Reading a nanobody interface, mutation by mutation

The target was a dinitrogenase iron-molybdenum cofactor biosynthesis protein from Sulfuricurvum, or possibly one domain of it. The binder was a nanobody, a single antibody domain with three variable loops, CDR1 to CDR3.

Target sequence: MHQRIVFPTNEHHGLLSKRDAHFGRANFYTVVKIGADGTIEDVAVVKNEGHKESGCGGAVENICALGADALIVSGIGGSPLKGFAQKGLSVYYDNTSFNVQQSLLAFLDKQLPKMQPEMSCSHH

Starting nanobody: EVQLVESGGGLVQAGGSLRLSCAASGSISNINFSGWYRQAPGKQRVVVASISSSGIIIYSNSVKGRFTISRDNAKNTVYLQMNSLKPEDTAVYYCWLKLYGEPEYWGQGTQVTVSS

A model of the two together, with the target as the first chain:
């Protein structure tokens, strides 16, 4: 079984890239394809060019177009989280890993909580 | 506060084997992650292999089936068994270690040279 995991990053250094706290404003998306045996099968770095809008709507579409199974973030608002859920992209929270490799290990080791859409709209 | 000492590097002919060791000393709490990077001359440092506290392992595709990472938690030591070595494996190999709540620690590196 293969997994494709997306990491918003500040750099284009693959697995050693620093992670970006803002998934929509990140300079890059680093996409890691990993096999069931733990082999890194591919690391692609995609430049984020769809940041002309102030909101995160365009970022949701751009990230979903990468064809990933999971997105790892350090923070996300309710509207984008709902957008990812509607597209079937699972979102996980990581606020401690410095680079992609550490975050990938934490994800595979099931250390990262899966984020669920909430009824946060009722708290405006 | 944590020191990492790599050993086991050297010169070896293609097809040969080496076993790298990385012993951690100092104020060591529970290790979350550990692993190996390598850096060939004129190239960027890249991931070789990593292992989590629960035993999840990742390998780069270039070493799949040839290298094996393992650890001995009692000795705070991580190993890299390198078999079927190729000239392309020539690099300085660095071990690294991540404790919970602390920055990543690196060793000083050990040279591996594979002659054809």
């Amino acid at each position: 079984m293969h997994q494709r995991i997306v990491f918003p990053t500040n750099e284009h250094h693959g697995l050693l890239s620093k992670r970006d706290a803002h998934f929509g404003r990140a300079n890059f998306y680093t996409v890691v394809k990993i096999g069931a045996d733990g082999t890194i099968e591919d690391v692609a770095v995609v430049k984020n060019e769809g940041h002309k809008e102030s909101g995160c709507g365009g970022a949701v579409e751009n990230i979903c177009a990468l064809g990933a199974d999971a997105l790892i973030v350090s923070g996300i608002g309710g509207s984008p989280l709902k957008g990812f859920a509607q597209k079937g992209l699972s979102v996980y929270y990581d606020n401690t890993s410095f680079n992609v490799q550490q975050s990938l290990l934490a994800f595979l080791d099931k250390q990262l909580p899966k984020m669920q859409p909430e009824m946060s709209c009722s708290h405006h | 506060e944590v020191q990492l000492v790599e050993s086991g590097g050297g010169l070896v002919q293609a097809g040969g084997s080496l076993r790298l060791s990385c012993a951690a000393s100092g104020s060591i709490s529970n290790i979350n992650f550990s692993g190996w990077y390598r850096q060939a001359p004129g190239k960027q440092r890249v991931v070789v292999a990593s292992i989590s506290s629960s035993g999840i392992i990742i390998y780069s595709n270039s070493v799949k089936g040839r290298f094996t990472i393992s650890r001995d938690n009692a000795k705070n030591t991580v190993y890299l068994q390198m078999n079927s070595l190729k000239p392309e494996d020539t690099a300085v190999y660095y071990c690294w270690l991540k404790l919970y709540g602390e920055p990543e620690y690196w060793g000083q590196g050990t040279q591996v040279t594979v002659s054809s």

The site centred on the target's helix from Gln101 to Asp109, flanked by Leu15, Leu16 and the loop from Asp37 to Ile40. Residues are numbered sequentially along each chain, without an antibody numbering scheme. All structures and effects on binding here were computed by a model that predicts and judges interfaces, and none was measured.

In the starting model, the nanobody's Phe33 and Ile58 lay against target Leu105, while its Ser52 and Ser54 hydrogen-bonded to target Asp109. Its Tyr59 made backbone hydrogen bonds with target Gly38 and Ile40. Every mutation below was in the nanobody, and each candidate was built from, and compared with, the best design so far.

1. The first candidate carried Asn32Arg, Ser52Thr and Tyr100Gln, and was predicted to bind more tightly. In CDR2, Thr52 kept the hydrogen bond to target Asp109 and added contact with Leu105, plausibly because threonine offers a methyl group beside its hydroxyl. In CDR1, Arg32 preserved the bond to target Gln111, while Gln100 in CDR3 gave up a marginal contact there. No mutation could be credited alone, and all three were carried forward.

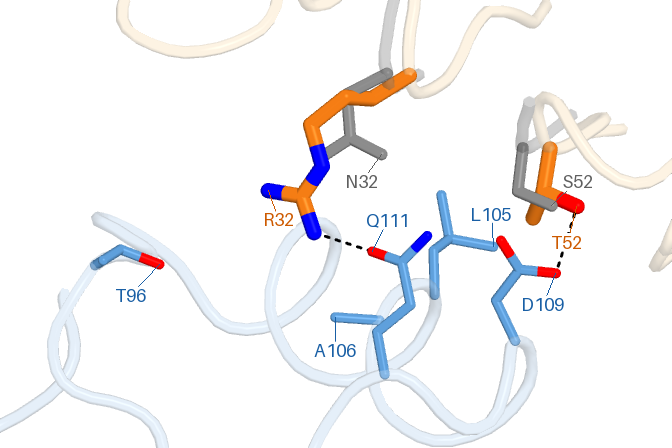
Ser52Thr and Asn32Arg near target Leu105, Asp109 and Gln111, with old side chains gray, new ones orange and target residues blue. Dashes in these pictures mark polar contacts in a single prediction; some don't hold up in repeat predictions, and the text doesn't count them.

2. Thr52Tyr, Ile56Leu, Ile57Gln and Ile58Pro, all in CDR2, ranked far lower. The model could not place this candidate reliably, so only the old contacts offered clues. Tyrosine may have been too large to fit where Thr52 met target Leu105 and Asp109, and proline may have replaced Ile58 poorly against Ile40 and Leu105.

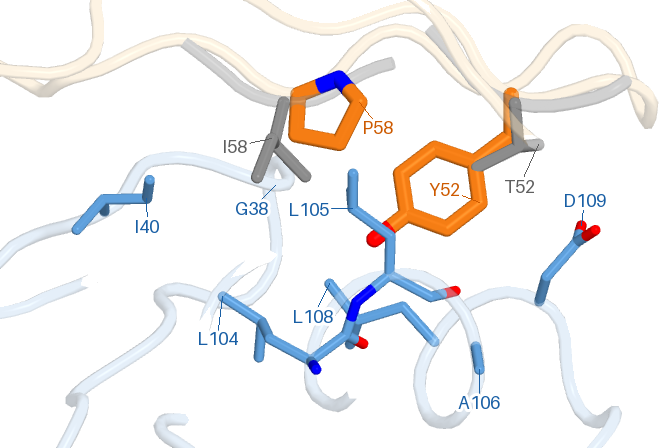
Thr52Tyr and Ile58Pro laid onto the earlier design's pose, near target Ile40, Leu105 and Asp109.

3. With Ile28Val, Ser34Met, Ser54Arg and Ile57Thr, predicted binding was essentially unchanged. Arg54 in CDR2 replaced serine's hydrogen bond to target Asp109 with one to that residue's backbone, and rested against it, apparently an even trade. Positions 28 and 34 stayed clear of the target, and 57 only grazed it. The mutations were not kept.

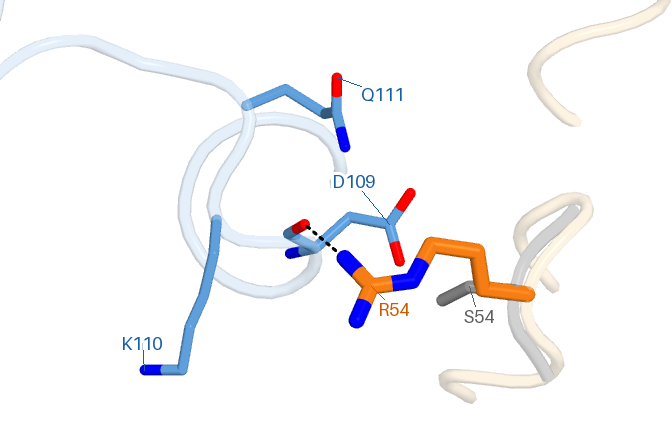
Ser54Arg beside target Asp109, Lys110 and Gln111.

4. Ser54Tyr, Tyr59Ser, Lys98His and Glu104Gln were predicted to impair binding. Tyr54 touched target Asp109 without hydrogen-bonding to it. In CDR3, Gln104 kept glutamate's bonds to target Gln101 and Gln102 but lost the one to Asn99. These polar losses were the likeliest causes, since Ser59 retained the backbone bonds and His98 still met target Gln102.

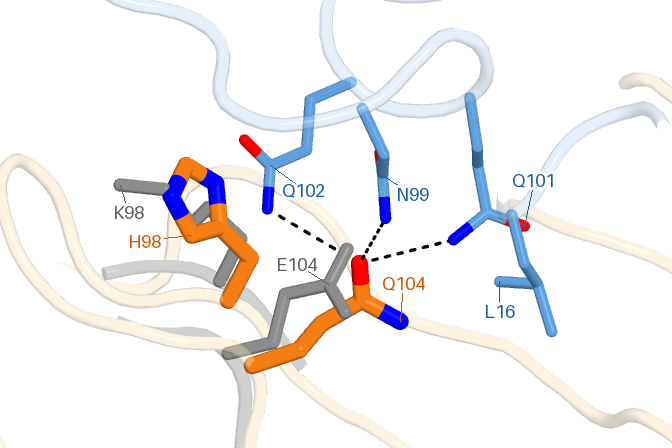
Glu104Gln and Lys98His near target Asn99, Gln101 and Gln102.

5. The modelled interface deteriorated sharply with Phe33Asn, Ser54Tyr, Ile57Val and Ile58Met, and no dependable binding geometry emerged. Phe33 in CDR1 had covered target Gln102, Leu105 and Ala106, a surface that small, polar asparagine would be expected to cover poorly. Methionine kept position 58 hydrophobic but lacked isoleucine's branched shape, so it may also have contributed.

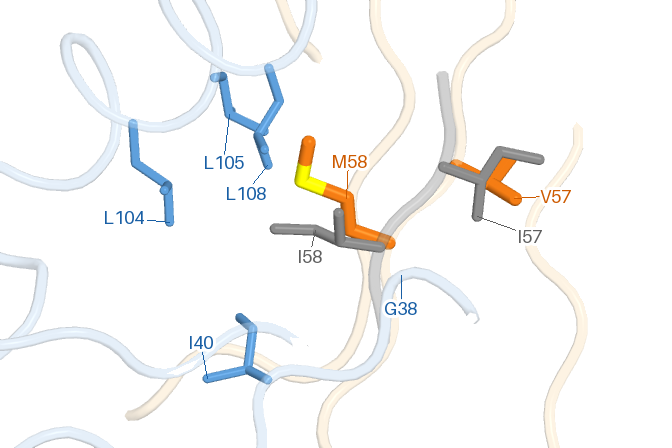
Ile58Met and Ile57Val laid onto the earlier design's pose, near target Gly38, Ile40 and Leu105.

6. A candidate with Arg32His, Phe33Thr, Ser53Lys and Ile58Gln was predicted to bind far more weakly, and its placement was uncertain. Phe33 and Ile58, which had both touched target Leu105, became polar together, probably leaving that hydrophobic patch without good partners. Arg32's bond to target Gln111 was also at risk, whereas Ser53 had been peripheral.

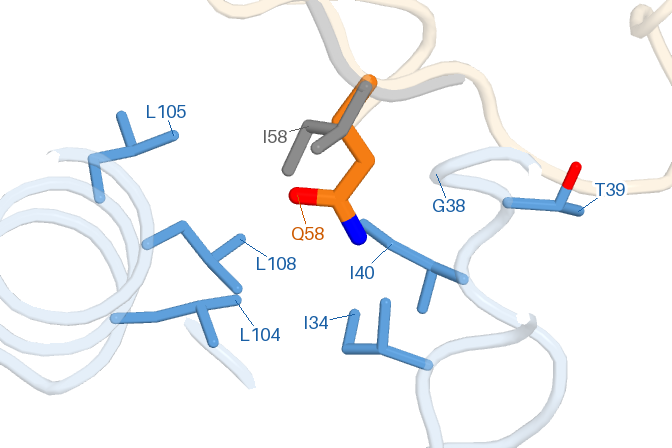
Ile58Gln laid onto the earlier design's pose, near target Ile34, Ile40 and Leu105.

7. Ser50Leu, Ile58Pro, Tyr59Phe and Glu104Leu made the modelled interaction weaker. Leu50 in CDR2 touched target Leu105, as serine had, and Pro58 still reached Ile40 and Leu105. However, Phe59 lost the backbone bond to target Gly38, perhaps because the neighbouring proline altered the chain. Leu104, having no polar group on its side chain, lost glutamate's bonds to target Asn99, Gln101 and Gln102.

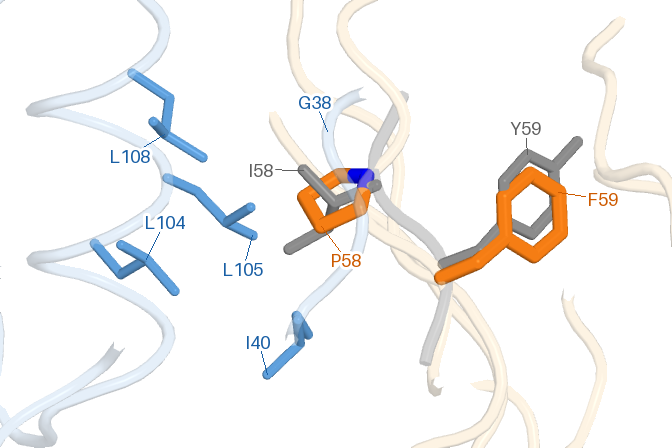
Ile58Pro and Tyr59Phe near target Gly38, Ile40 and Leu105.

8. Ser50Asp, Thr52Val, Ser53Arg and Ser54Leu were predicted to impair binding severely. The model gave no trustworthy arrangement, leaving the cause to inference. Valine and leucine removed the hydroxyls at positions that had bonded to target Asp109, and aspartate put a charge where Ser50 had faced hydrophobic Leu105.

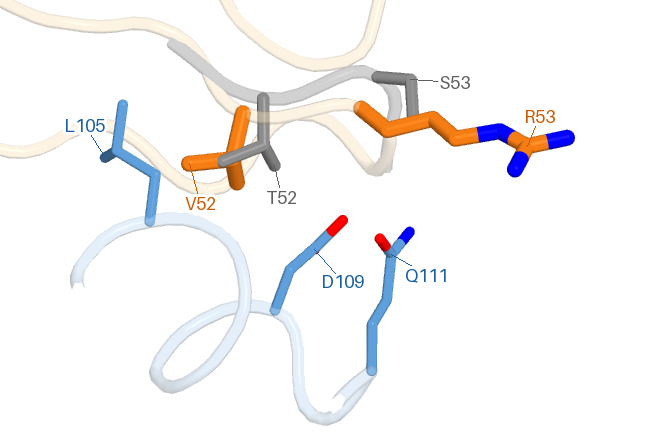
Thr52Val and Ser53Arg laid onto the earlier design's pose, near target Leu105, Asp109 and Gln111.

9. The modelled interface improved with Ser34Met, Ile56Val, Ile57Thr and Glu102Gln. Val56 in CDR2 kept contact with target Asp109 and added Leu108, a suitable hydrophobic partner, while the nanobody's Ile58 shifted from target Gly38 to Ile34. Thr57 only brushed the target, and the nanobody's Met34 and Gln102 made no lasting contact. Ser34Met and Ile57Thr had appeared in the neutral third candidate, which hinted that the other two mattered more. This became the best design so far.

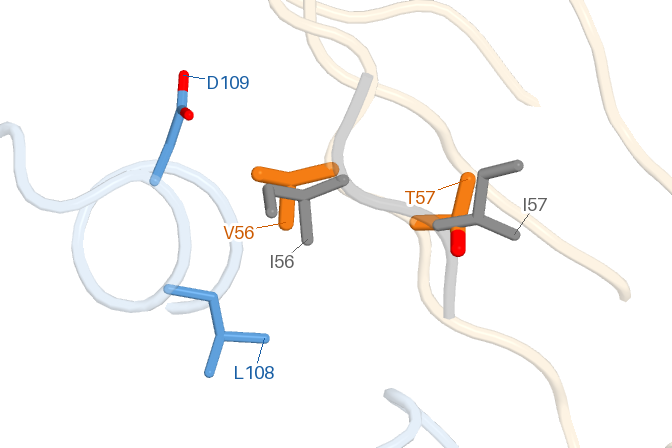
Ile56Val and Ile57Thr, with target Leu108 and Asp109.

10. Phe33Leu, Ser50Thr, Thr52Ile and Thr57Gln ranked much lower, and the nanobody settled in a different orientation. Ile52 left target Leu105 and Asp109 for Ile40 and Asp42. Leu33 kept Leu105 but exchanged target Gln102 and Ala106 for Ile40 and Gln101, while Thr50 bonded to Gln101 and Gln57 lay clear. Losing the ring at 33 and the hydroxyl at 52 may have loosened the original fit.

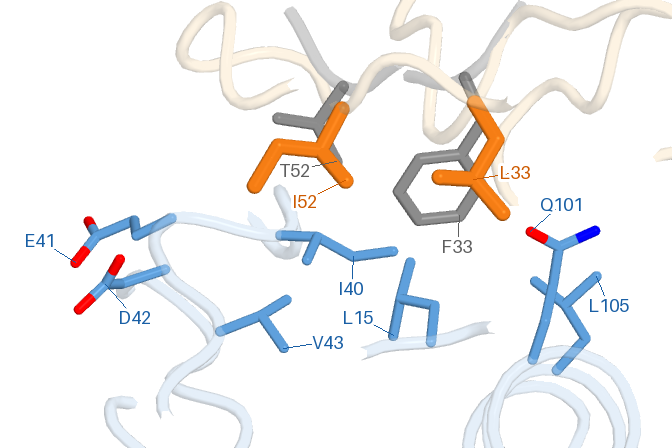
Phe33Leu and Thr52Ile, with the old binder laid onto the new pose, near target Ile40, Asp42, Gln101 and Leu105.

11. Ile28Thr, Ser54Arg, Tyr59Gly and Lys98Ala were predicted to improve binding. Arg54 bonded to the backbone of target Asp109 and this time also formed a salt bridge, pairing opposite charges. Gly59 kept the bonds to target Gly38 and Ile40, which required only backbone. Ala98 still touched target Gln102, and Thr28 made no steady contact. The unchanged Arg32 gained hydrogen bonds to target Thr96 and Ser97. All four mutations were kept, though Ser54Arg's earlier appearance in a neutral candidate cautioned against crediting it alone.

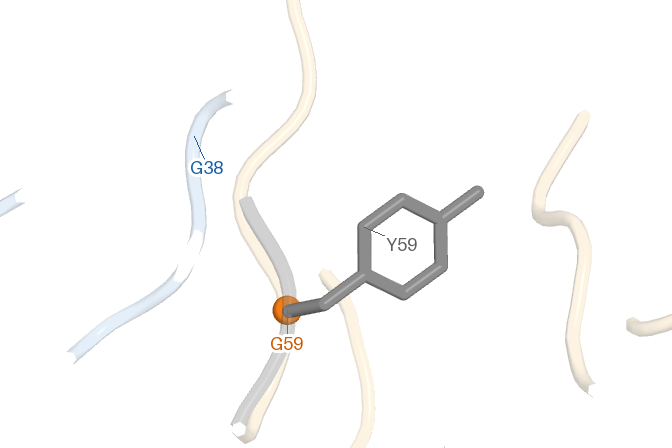
Tyr59Gly beside target Gly38.

12. Arg32Lys, Arg54Lys, Leu99Tyr and Gln100Asn left the modelled interaction about as strong as before. Lys32 lost arginine's bonds to target Thr96, Ser97 and Gln111, and Lys54 touched Asp109 without the salt bridge or hydrogen bond. Asn100 loosened its contact with target Thr96, while Tyr99 remained peripheral. The contacts did not explain why these losses cost so little, but the result suggested that neither arginine was essential. The best design so far stayed in place.

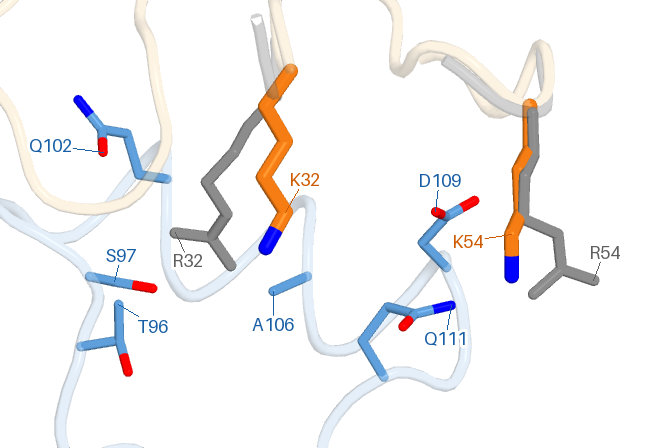
Arg32Lys and Arg54Lys near target Thr96, Ser97, Asp109 and Gln111.

13. With Ser50Trp, Pro103Tyr and Glu104His, the modelled interaction became much weaker. Trp50 reached target Ile40 and Gln101 as well as Leu105. In CDR3, however, Tyr103 lost proline's contact with target Phe98, and His104 lost the bonds to Asn99, Gln101 and Gln102. The nanobody's Arg32 also let go of target Thr96 and Ser97. The added hydrophobic contact apparently could not compensate.

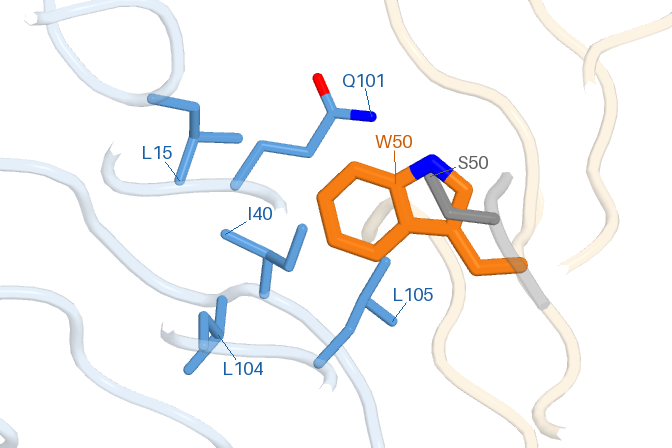
Ser50Trp among target Leu15, Ile40, Gln101, Leu104 and Leu105.

14. Arg32Leu, Ser50Trp and Gly101Thr were predicted to weaken binding greatly. Trp50 spread across target Leu15, Ile40, Gln101, Leu104 and Leu105, but Leu32 made no steady contact and Thr101 in CDR3 lost glycine's backbone bond to target Thr96. The nanobody's Phe33, Tyr37 and Val47 also lost contacts, suggesting that the large ring displaced its neighbours.

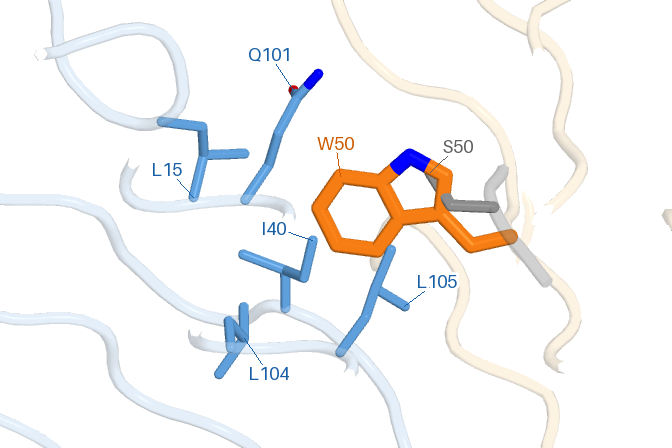
Ser50Trp with target Leu15, Ile40, Gln101, Leu104 and Leu105.

15. The candidate with Arg32Lys, Phe33Thr, Ile58Asp and Pro103Leu ranked far lower and could not be positioned with confidence. Arg32Lys had been tolerated in the twelfth candidate, so suspicion fell on the others. Aspartate introduced a charge where Ile58 had met target Ile34, Ile40 and Leu105, threonine removed Phe33's ring from the helix, and leucine may have disturbed Pro103's fit against target Phe98.

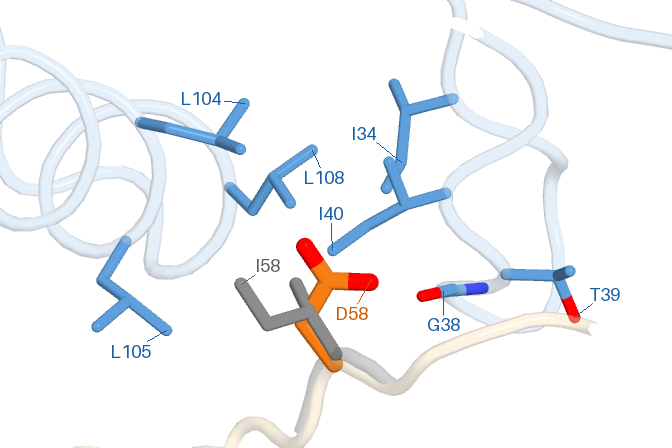
Ile58Asp laid onto the earlier design's pose, near target Ile34, Ile40 and Leu105.

16. Thr52Val, Trp96Met and Gln102Ala caused a large deterioration in the modelled interface. Valine, shaped like threonine but without its hydroxyl, kept contact with target Leu105 and lost Asp109. In CDR3, Met96 only skimmed target Gln101, where tryptophan had rested, while Ala102 retained the backbone bond to target Gln102. The nanobody's Arg32 lost its bonds to target Thr96 and Ser97. The missing hydroxyl and ring were both plausible causes.

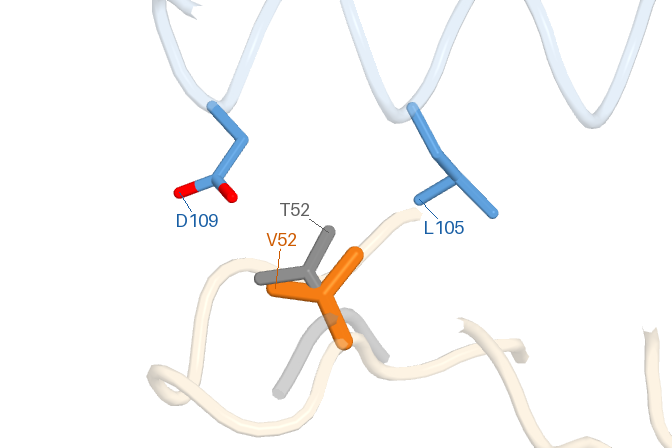
Thr52Val beside target Leu105 and Asp109.

The best design overall was the eleventh candidate, which accumulated the mutations of candidates 1, 9 and 11. It ranked far higher than the start, and its interface was predicted with confidence.

Final nanobody: EVQLVESGGGLVQAGGSLRLSCAASGSTSNIRFMGWYRQAPGKQRVVVASITSRGVTIGSNSVKGRFTISRDNAKNTVYLQMNSLKPEDTAVYYCWLALQGQPEYWGQGTQVTVSS

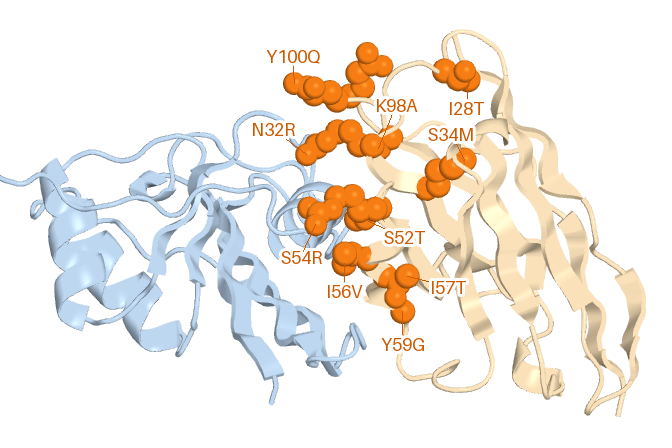
The whole final complex, with the target pale blue, the nanobody pale orange and side chains that differ from the start as orange spheres.

Because mutations always came in groups, the lessons rested on recurring patterns. The predictions favored hydrophobic cover for target Leu105 and its surroundings, from an aromatic Phe33 and a branched Ile58, with Val56 beside target Leu108 and a small serine at nanobody position 50. Every candidate that replaced Phe33, Ser50 or Ile58 ranked lower.

At target Asp109, they favored a small hydroxyl-bearing residue at nanobody position 52, with threonine also reaching Leu105, and accepted serine, arginine or lysine at 54. In CDR3, they favored Glu104 as a hydrogen-bond partner for target Asn99, Gln101 and Gln102 and, on thinner evidence, keeping Trp96, Gly101 and Pro103. Nanobody position 59 bound target Gly38 and Ile40 through its backbone, so glycine sufficed, and position 32 accepted arginine or lysine.

The changes to avoid, by these predictions, were polar or charged replacements at nanobody positions 33 and 58, bulk or charge at 50, a large or purely hydrophobic side chain at 52, and loss of the glutamate at 104.